# Side-chain substitutions in a minibinder for a Clostridiales ATPase

The target is an ATPase from a Clostridiales bacterium, possibly just one domain of it.

Target sequence: MKVRKRNGSIQAFSIDKIRLTLECISDDLNQPLTGSDLSLLTEEIERKVIQTGKSIIDSAEIKKIVVEVLEKLGFKRIAKAYDEFDKSKY

Starting binder sequence: PSDDERVYNALLPVVDLFLDYQEGKVSEEEAKREIDILMNEAATRLKALGKDVDKVFDSFKGYLLEKMGGPPLSREELEKQIKHHVAYFML

Here is the predicted structure of the unmutated complex.
């Protein structure tokens, strides 16, 4: 499974990068995810990415999947923060 | 080293500076100015790589400015935050 990045380059899909981002964003919101939460979220995200059936997936589609899984599992504040992280306030 | 590692390593002098600020060795005004200088110099060195570092650098700078005046952060936490910002924007 590969990811097409915003600049068009292609890299291997890494669930570990998503896990790190979820950990850091949730900590910054003072709503820390437990290791069990992180495992559940990343397993569901990876499953949905594989279910697309694509050999190459756009990074924007991965972002949508991450936000959807967070919302579905009740992490709405973290979902909003993840969705808005690329909109730097500074 | 990979491109992600190059961007990560380029931000380590900014961490050194922020730690000096937290220890009182550099004033807040001096730290803000030096952060800008260090990041501009690093961005110049990285532009030959064709990387979209402006977003990563702006994001990490905003994080540091938000944390000024708050509880001190360890080197380990600051380095983890660089990895997070690089992972988010360099994917």
């Amino acid at each position: 499974m590969k990811v097409r990045k915003r600049n068009g380059s292609i890299q291997a899909f890494s669930i570990d990068k998503i896990r790190l981002t979820l950990e850091c964003i949730s900590d910054d919101l003072n709503q820390p995810l437990t290791g069990s939460d992180l495992s559940l979220l990343t397993e569901e995200i990876e499953r949905k990415v594989i279910q697309t059936g694509k050999s190459i997936i756009d990074s924007a589609e991965i972002k949508k999947i991450v936000v959807e899984v967070l919302e579905k599992l009740g992490f709405k504040r973290i979902a909003k923060a993840y969705d808005e992280f690329d909109k730097s306030k500074y | 080293p990979s491109d992600d590692e190059r961007v990560y390593n380029a931000l380590l002098p900014v961490v050194d500076l922020f730690l000096d600020y937290q220890e009182g060795k550099v004033s807040e005004e001096e730290a803000k100015r030096e952060i800008d200088i260090l990041m501009n110099e690093a961005a110049t060195r990285l532009k030959a790589l064709g990387k979209d570092v402006d977003k990563v650098f702006d994001s990490f700078k905003g994080y540091l400015l938000e944390k000024m005046g708050g509880p001190p952060l360890s080197r380990e936490e600051l380095e983890k935050q660089i990895k997070h910002h690089v992972a988010y924007f360099m994917l």

All structures and binding effects described here are computed predictions, not laboratory measurements.

## Step 1: Y63L

Is Y63L predicted to improve binding, or is it a liability? It's a predicted liability. Leucine removes an aromatic ring and a hydroxyl from the binder's third helix. Neither version docks convincingly, so contacts cannot explain the loss. The starting sequence remains the working design.

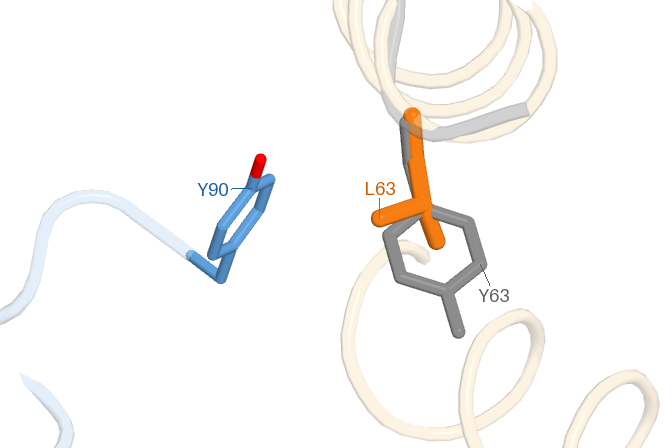
Y63L near target Y90, with the old binder laid onto the new pose; close-ups show the old side chain in gray, the new one in orange and target residues in blue. In every panel, a dashed line is a polar contact in that particular model; only those that persist from model to model count as bonds in the text.

## Step 2: F89W

Would the F89W variant bind the target more weakly than the working design, or more strongly? More weakly, the prediction suggests. Tryptophan puts a larger ring in the binder's fourth helix, but placement on the target remains uncertain and the cause is unclear. F89 stays.

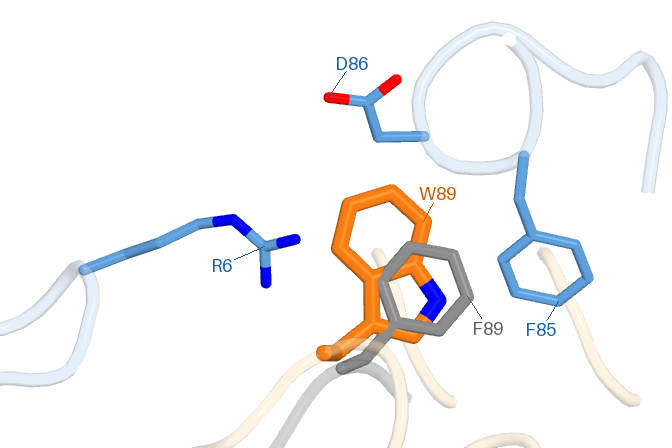
F89W with target R6, F85 and D86.

## Step 3: L91N

Would L91N make the binder better? Probably not; predicted binding looks worse. The loop residue at the binder's C-terminus turns from hydrophobic to polar. With no reliable arrangement before or after, no particular contact can be blamed. L91 is retained.

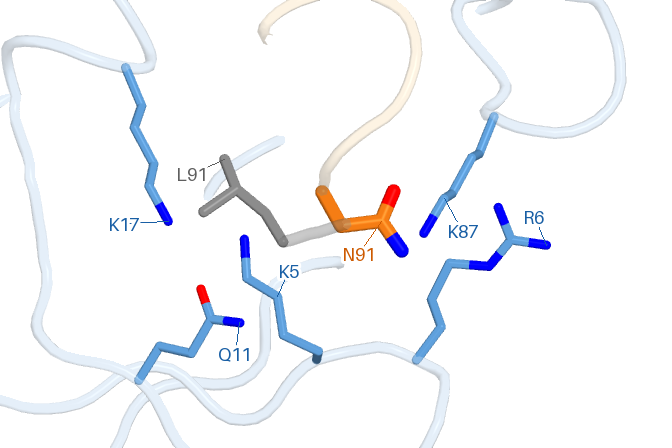
L91N with target K5, R6, Q11, K17 and K87.

## Step 4: H84G

What is the net effect on binding of H84G? A large predicted gain. The binder now settles into a defined position, with the backbone of G84, in its fourth helix, hydrogen bonding to target T21. Glycine usually destabilizes a helix, but here losing the histidine ring plausibly lets the helix approach the target closely. H84G joins the working design.

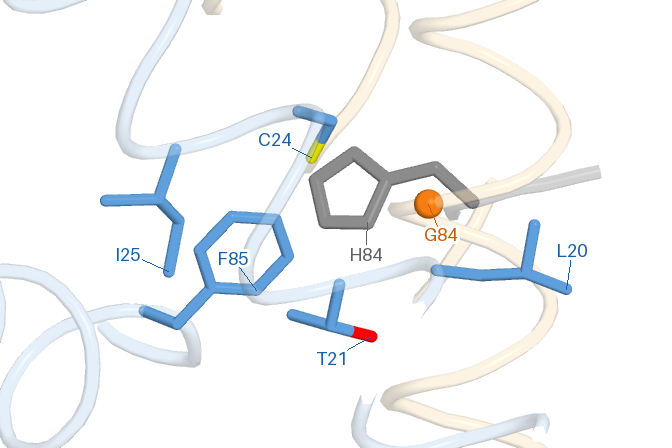
H84G with target L20, T21, C24, I25 and F85.

## Step 5: Q81E

Does Q81E leave the binder binding better or worse than the working design? Much worse, by prediction. Q81, in the binder's fourth helix, rests against target C24 and hydrogen bonds to its backbone. Glutamate keeps the packing but loses the bond, probably because it lacks glutamine's amide donor. A new hydrogen bond from binder Y88 to the backbone of target Y82 does not compensate. Q81 stays.

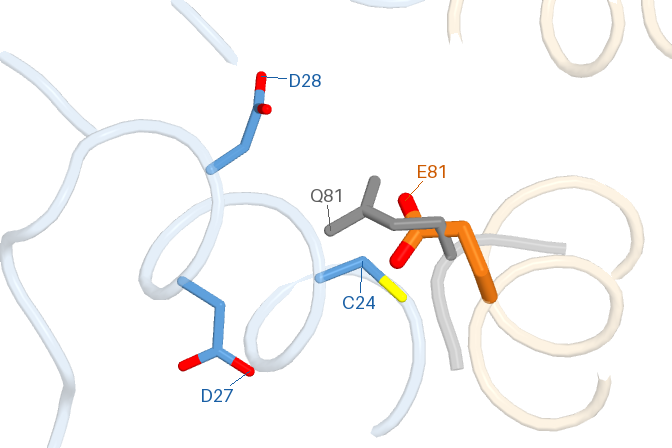
Q81E with target C24, D27 and D28.

## Step 6: L91K

Does L91K make the binder–target association less stable? Yes, the modelled association becomes far less stable. The binder's terminal leucine lies against target K17, and with lysine there the binder has no dependable placement. Setting one positive charge beside another may contribute, as may the loss of a branched hydrophobic group. The substitution is dropped.

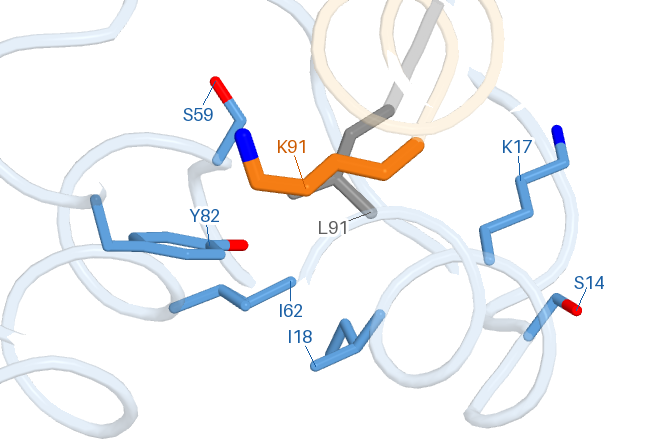
L91K with target S14, K17, I18, S59, I62 and Y82.

## Step 7: L91D

Is L91D expected to help binding, or is it a liability? It's a serious predicted liability. Aspartate could in principle pair with target K17, which the leucine touches, yet the docking becomes uncertain. Since both charges do badly, the loss of nonpolar contact is a likelier explanation than repulsion alone. L91 remains.

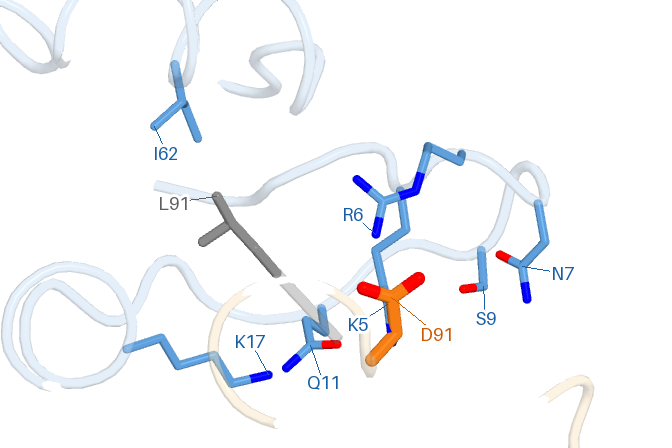
L91D, with the variant laid onto the earlier design's pose, beside target K5, R6, N7, S9, Q11, K17 and I62.

## Step 8: L91T

Would the L91T variant bind more weakly than the working design, or more strongly? Much more weakly, according to the prediction. Threonine is uncharged and branched, but shorter and more polar than leucine. The arrangement that held binder L91 against target K17 again dissolves, suggesting that this position needs a sizeable hydrophobic side chain. Leucine is kept.

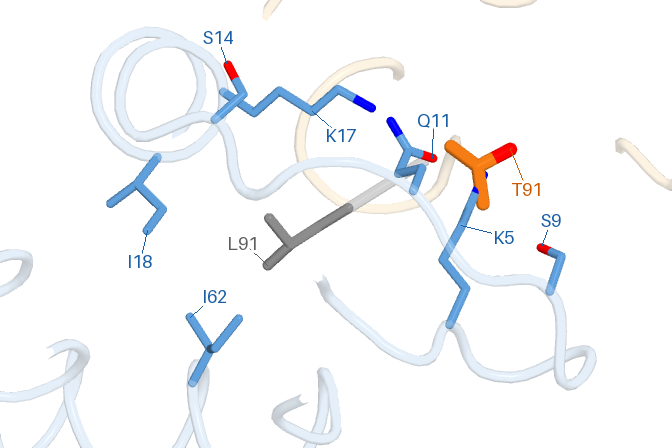
L91T, with the variant laid onto the earlier design's pose, beside target K5, S9, Q11, S14, K17, I18 and I62.

## Step 9: Y88G

Would Y88G make the binder better? Probably not; computed binding looks far worse. Y88, in the binder's fourth helix, nestles among target T21, K63, Y82, F85 and D86, while its backbone hydrogen bonds to T21. With glycine, no convincing complex forms. The ring probably anchors the helix, which glycine may also loosen. Y88 stays.

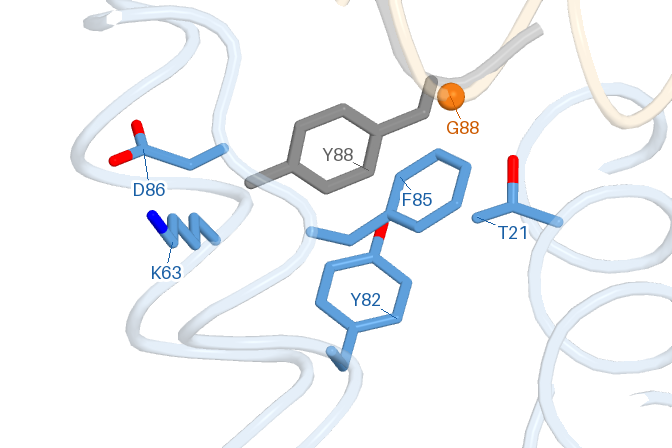
Y88G with target T21, K63, Y82, F85 and D86.

## Step 10: F89G

What is the net effect on binding when the working design acquires F89G? A large predicted loss. Binder F89 leans on target F85 and D86, and without its ring the binder's position is unresolved. It likely extends the aromatic surface begun by its neighbor Y88, although added helix flexibility could also matter. F89 is retained.

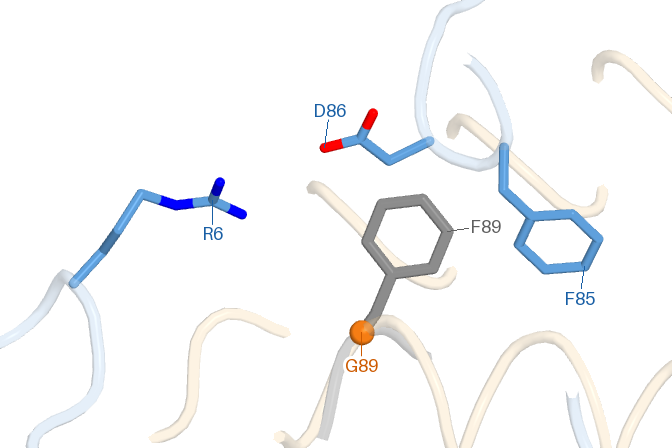
F89G with target R6, F85 and D86.

## Step 11: Y88N

Does Y88N leave binding better or worse? Far worse, in the prediction. Asparagine can form hydrogen bonds, but it cannot span the surface that tyrosine covers across target T21, K63, Y82, F85 and D86. As with glycine, the docking is no longer reliable, which points to a need for the large ring. The working design is unchanged.

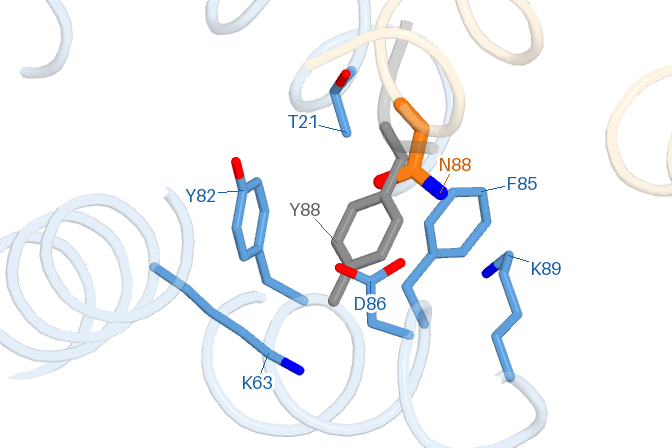
Y88N with target T21, K63, Y82, F85, D86 and K89.

## Step 12: M90F

Does M90F make the association less stable? No, it is predicted to become more stable. At the end of the binder's fourth helix, both residues hydrogen bond through their backbone to target K5 and K17, so the contacts do not explain the gain. The more rigid phenylalanine might steady this end of the helix. M90F is carried forward alongside H84G.

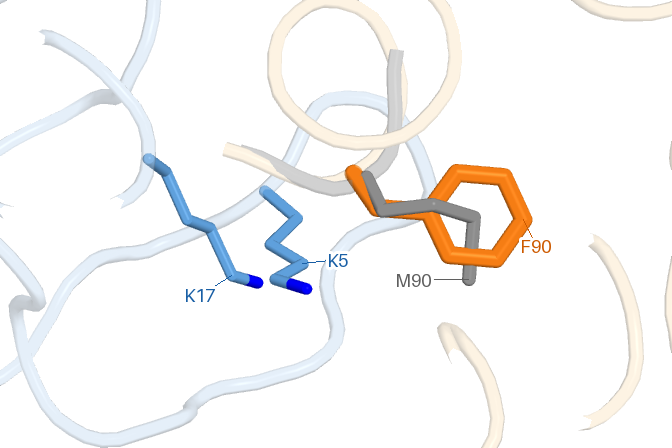
M90F with target K5 and K17.

## Step 13: E66Q

Does E66Q improve binding, or is it a liability? Neither; it's predicted to be about neutral. E66, in the binder's third helix, forms a salt bridge with target K89 and a backbone hydrogen bond to target Y90, but sits near the like-charged target D28. Glutamine gives up all of these and simply rests against Y90. Lost attraction and relieved repulsion may roughly cancel. E66 stays.

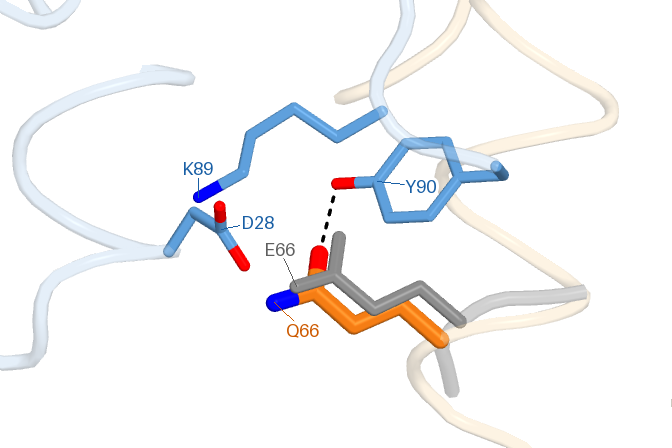
E66Q with target D28, K89 and Y90.

## Step 14: G84Q

Would the G84Q variant bind more weakly than the working design, or more strongly? Far more weakly, the prediction indicates. Binder G84 sits close enough to target T21 for a backbone hydrogen bond. Glutamine, like the original histidine, leaves the complex poorly defined, supporting the idea that there is little room for a side chain here. G84 is kept.

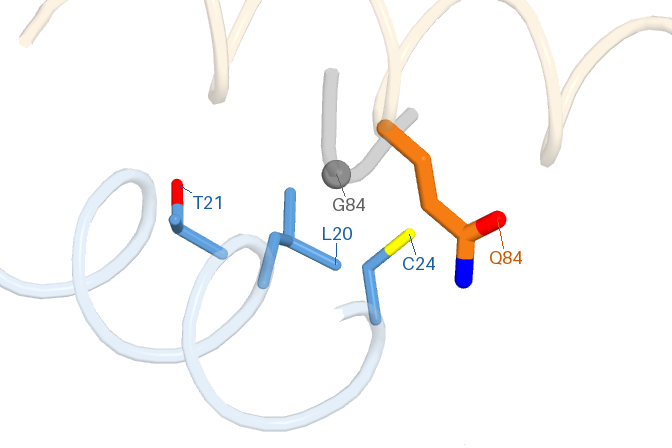
G84Q with target L20, T21 and C24.

## Step 15: D4E

Would D4E make the binder better? Probably not; modelled binding looks worse. Both acids form a salt bridge from the binder's first helix to target K17, so the contacts offer no clear reason. Glutamate's extra methylene may make the pairing more flexible or less well aligned. D4 remains.

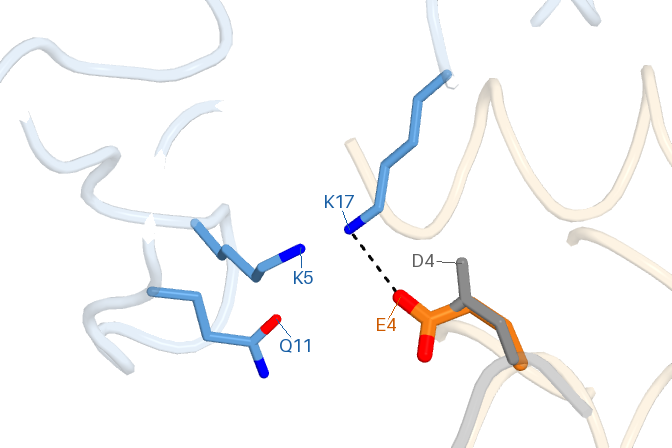
D4E with target K5, Q11 and K17.

## Step 16: E77K

What is the net effect of E77K on binding? A predicted gain. E77, in the binder's fourth helix, has no lasting contact with the target, and lysine only grazes target D27. The charge reversal plausibly suits the acidic patch formed by target D27 and D28.

Contacts also shift elsewhere. Binder Y63 gains a hydrogen bond to target D28, and binder K80 settles against target C24. Binder E66 is no longer close to the like charge of D28, while binder L91 leaves target K17. The benefit may therefore come from a wider adjustment of the interface. E77K enters the working design.

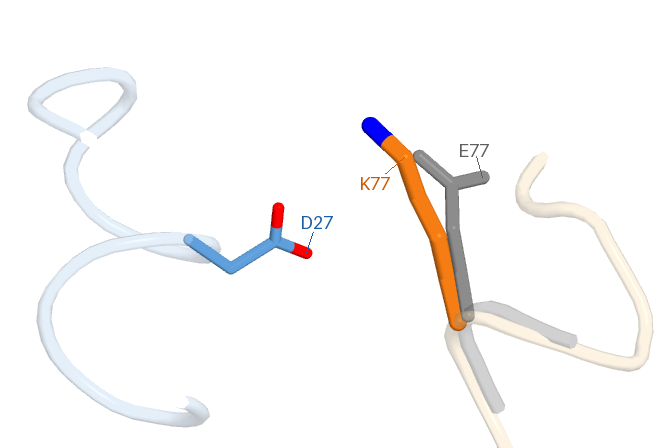
E77K with target D27.

## Step 17: D20A

Does D20A leave binding better or worse than in the working design? Neither; predicted binding looks about equal. This position in the binder's first helix makes no persistent contact with the target as either aspartate or alanine, which probably explains why losing the charge matters so little. D20 stays.

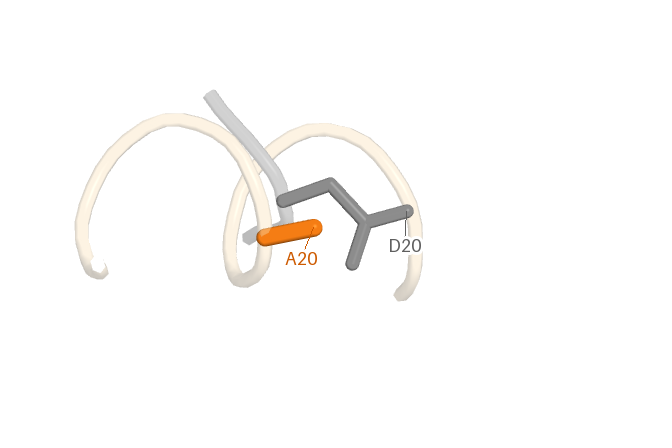
D20A, with no target residue close enough to be drawn.

## Step 18: K83Q

Does K83Q make the association less stable? No, computed stability is about the same. K83, in the binder's fourth helix, just brushes target L20, while glutamine lies more fully against it. That extra contact brings no evident benefit, and the positive charge appears dispensable. K83 is retained.

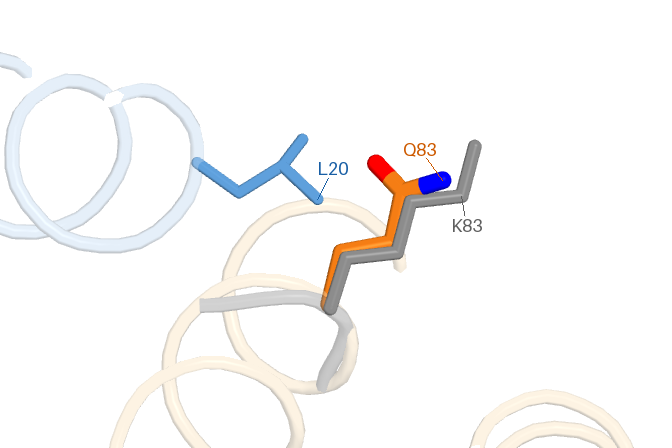
K83Q with target L20.

## The best design and what the target wants

The best design is H84G+M90F+E77K. It has a well-defined modelled interface and is predicted to bind far better than the starting binder.

Final binder sequence: PSDDERVYNALLPVVDLFLDYQEGKVSEEEAKREIDILMNEAATRLKALGKDVDKVFDSFKGYLLEKMGGPPLSREKLEKQIKGHVAYFFL

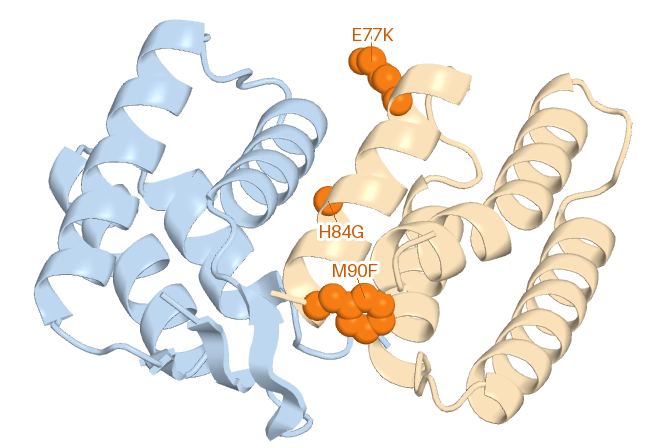
The whole final complex, with the target in pale blue, the binder in pale orange and the side chains that differ from the start as orange spheres.

The predictions favor a binder whose fourth helix lies close along target K17, L20, T21 and C24. That fit appears to depend on glycine at binder position 84, opposite T21, and on glutamine at 81 to bond with the backbone of C24. Aromatic rings are favored at binder positions 88 and 89, with Y88 reaching target T21, K63, Y82, F85 and D86, and F89 meeting F85 and D86. Phenylalanine is preferred to methionine at binder position 90. The terminal position 91 appears to need a hydrophobic side chain such as leucine, which in the final complex sits against target I18, I62 and K63.

Around this core, the predictions favor complementary charges: the short acid at binder D4 for target K17, and lysine at binder position 77 near target D27. Binder K67 and Y63 also engage target D28, through a salt bridge and a hydrogen bond respectively. The substitutions tried at binder positions 20, 66 and 83 make little predicted difference.

On the binder, the predictions argue against bulk at 84, an acid at 81, small residues at 88 or 89, polar or charged residues at 91, and a longer acid at 4.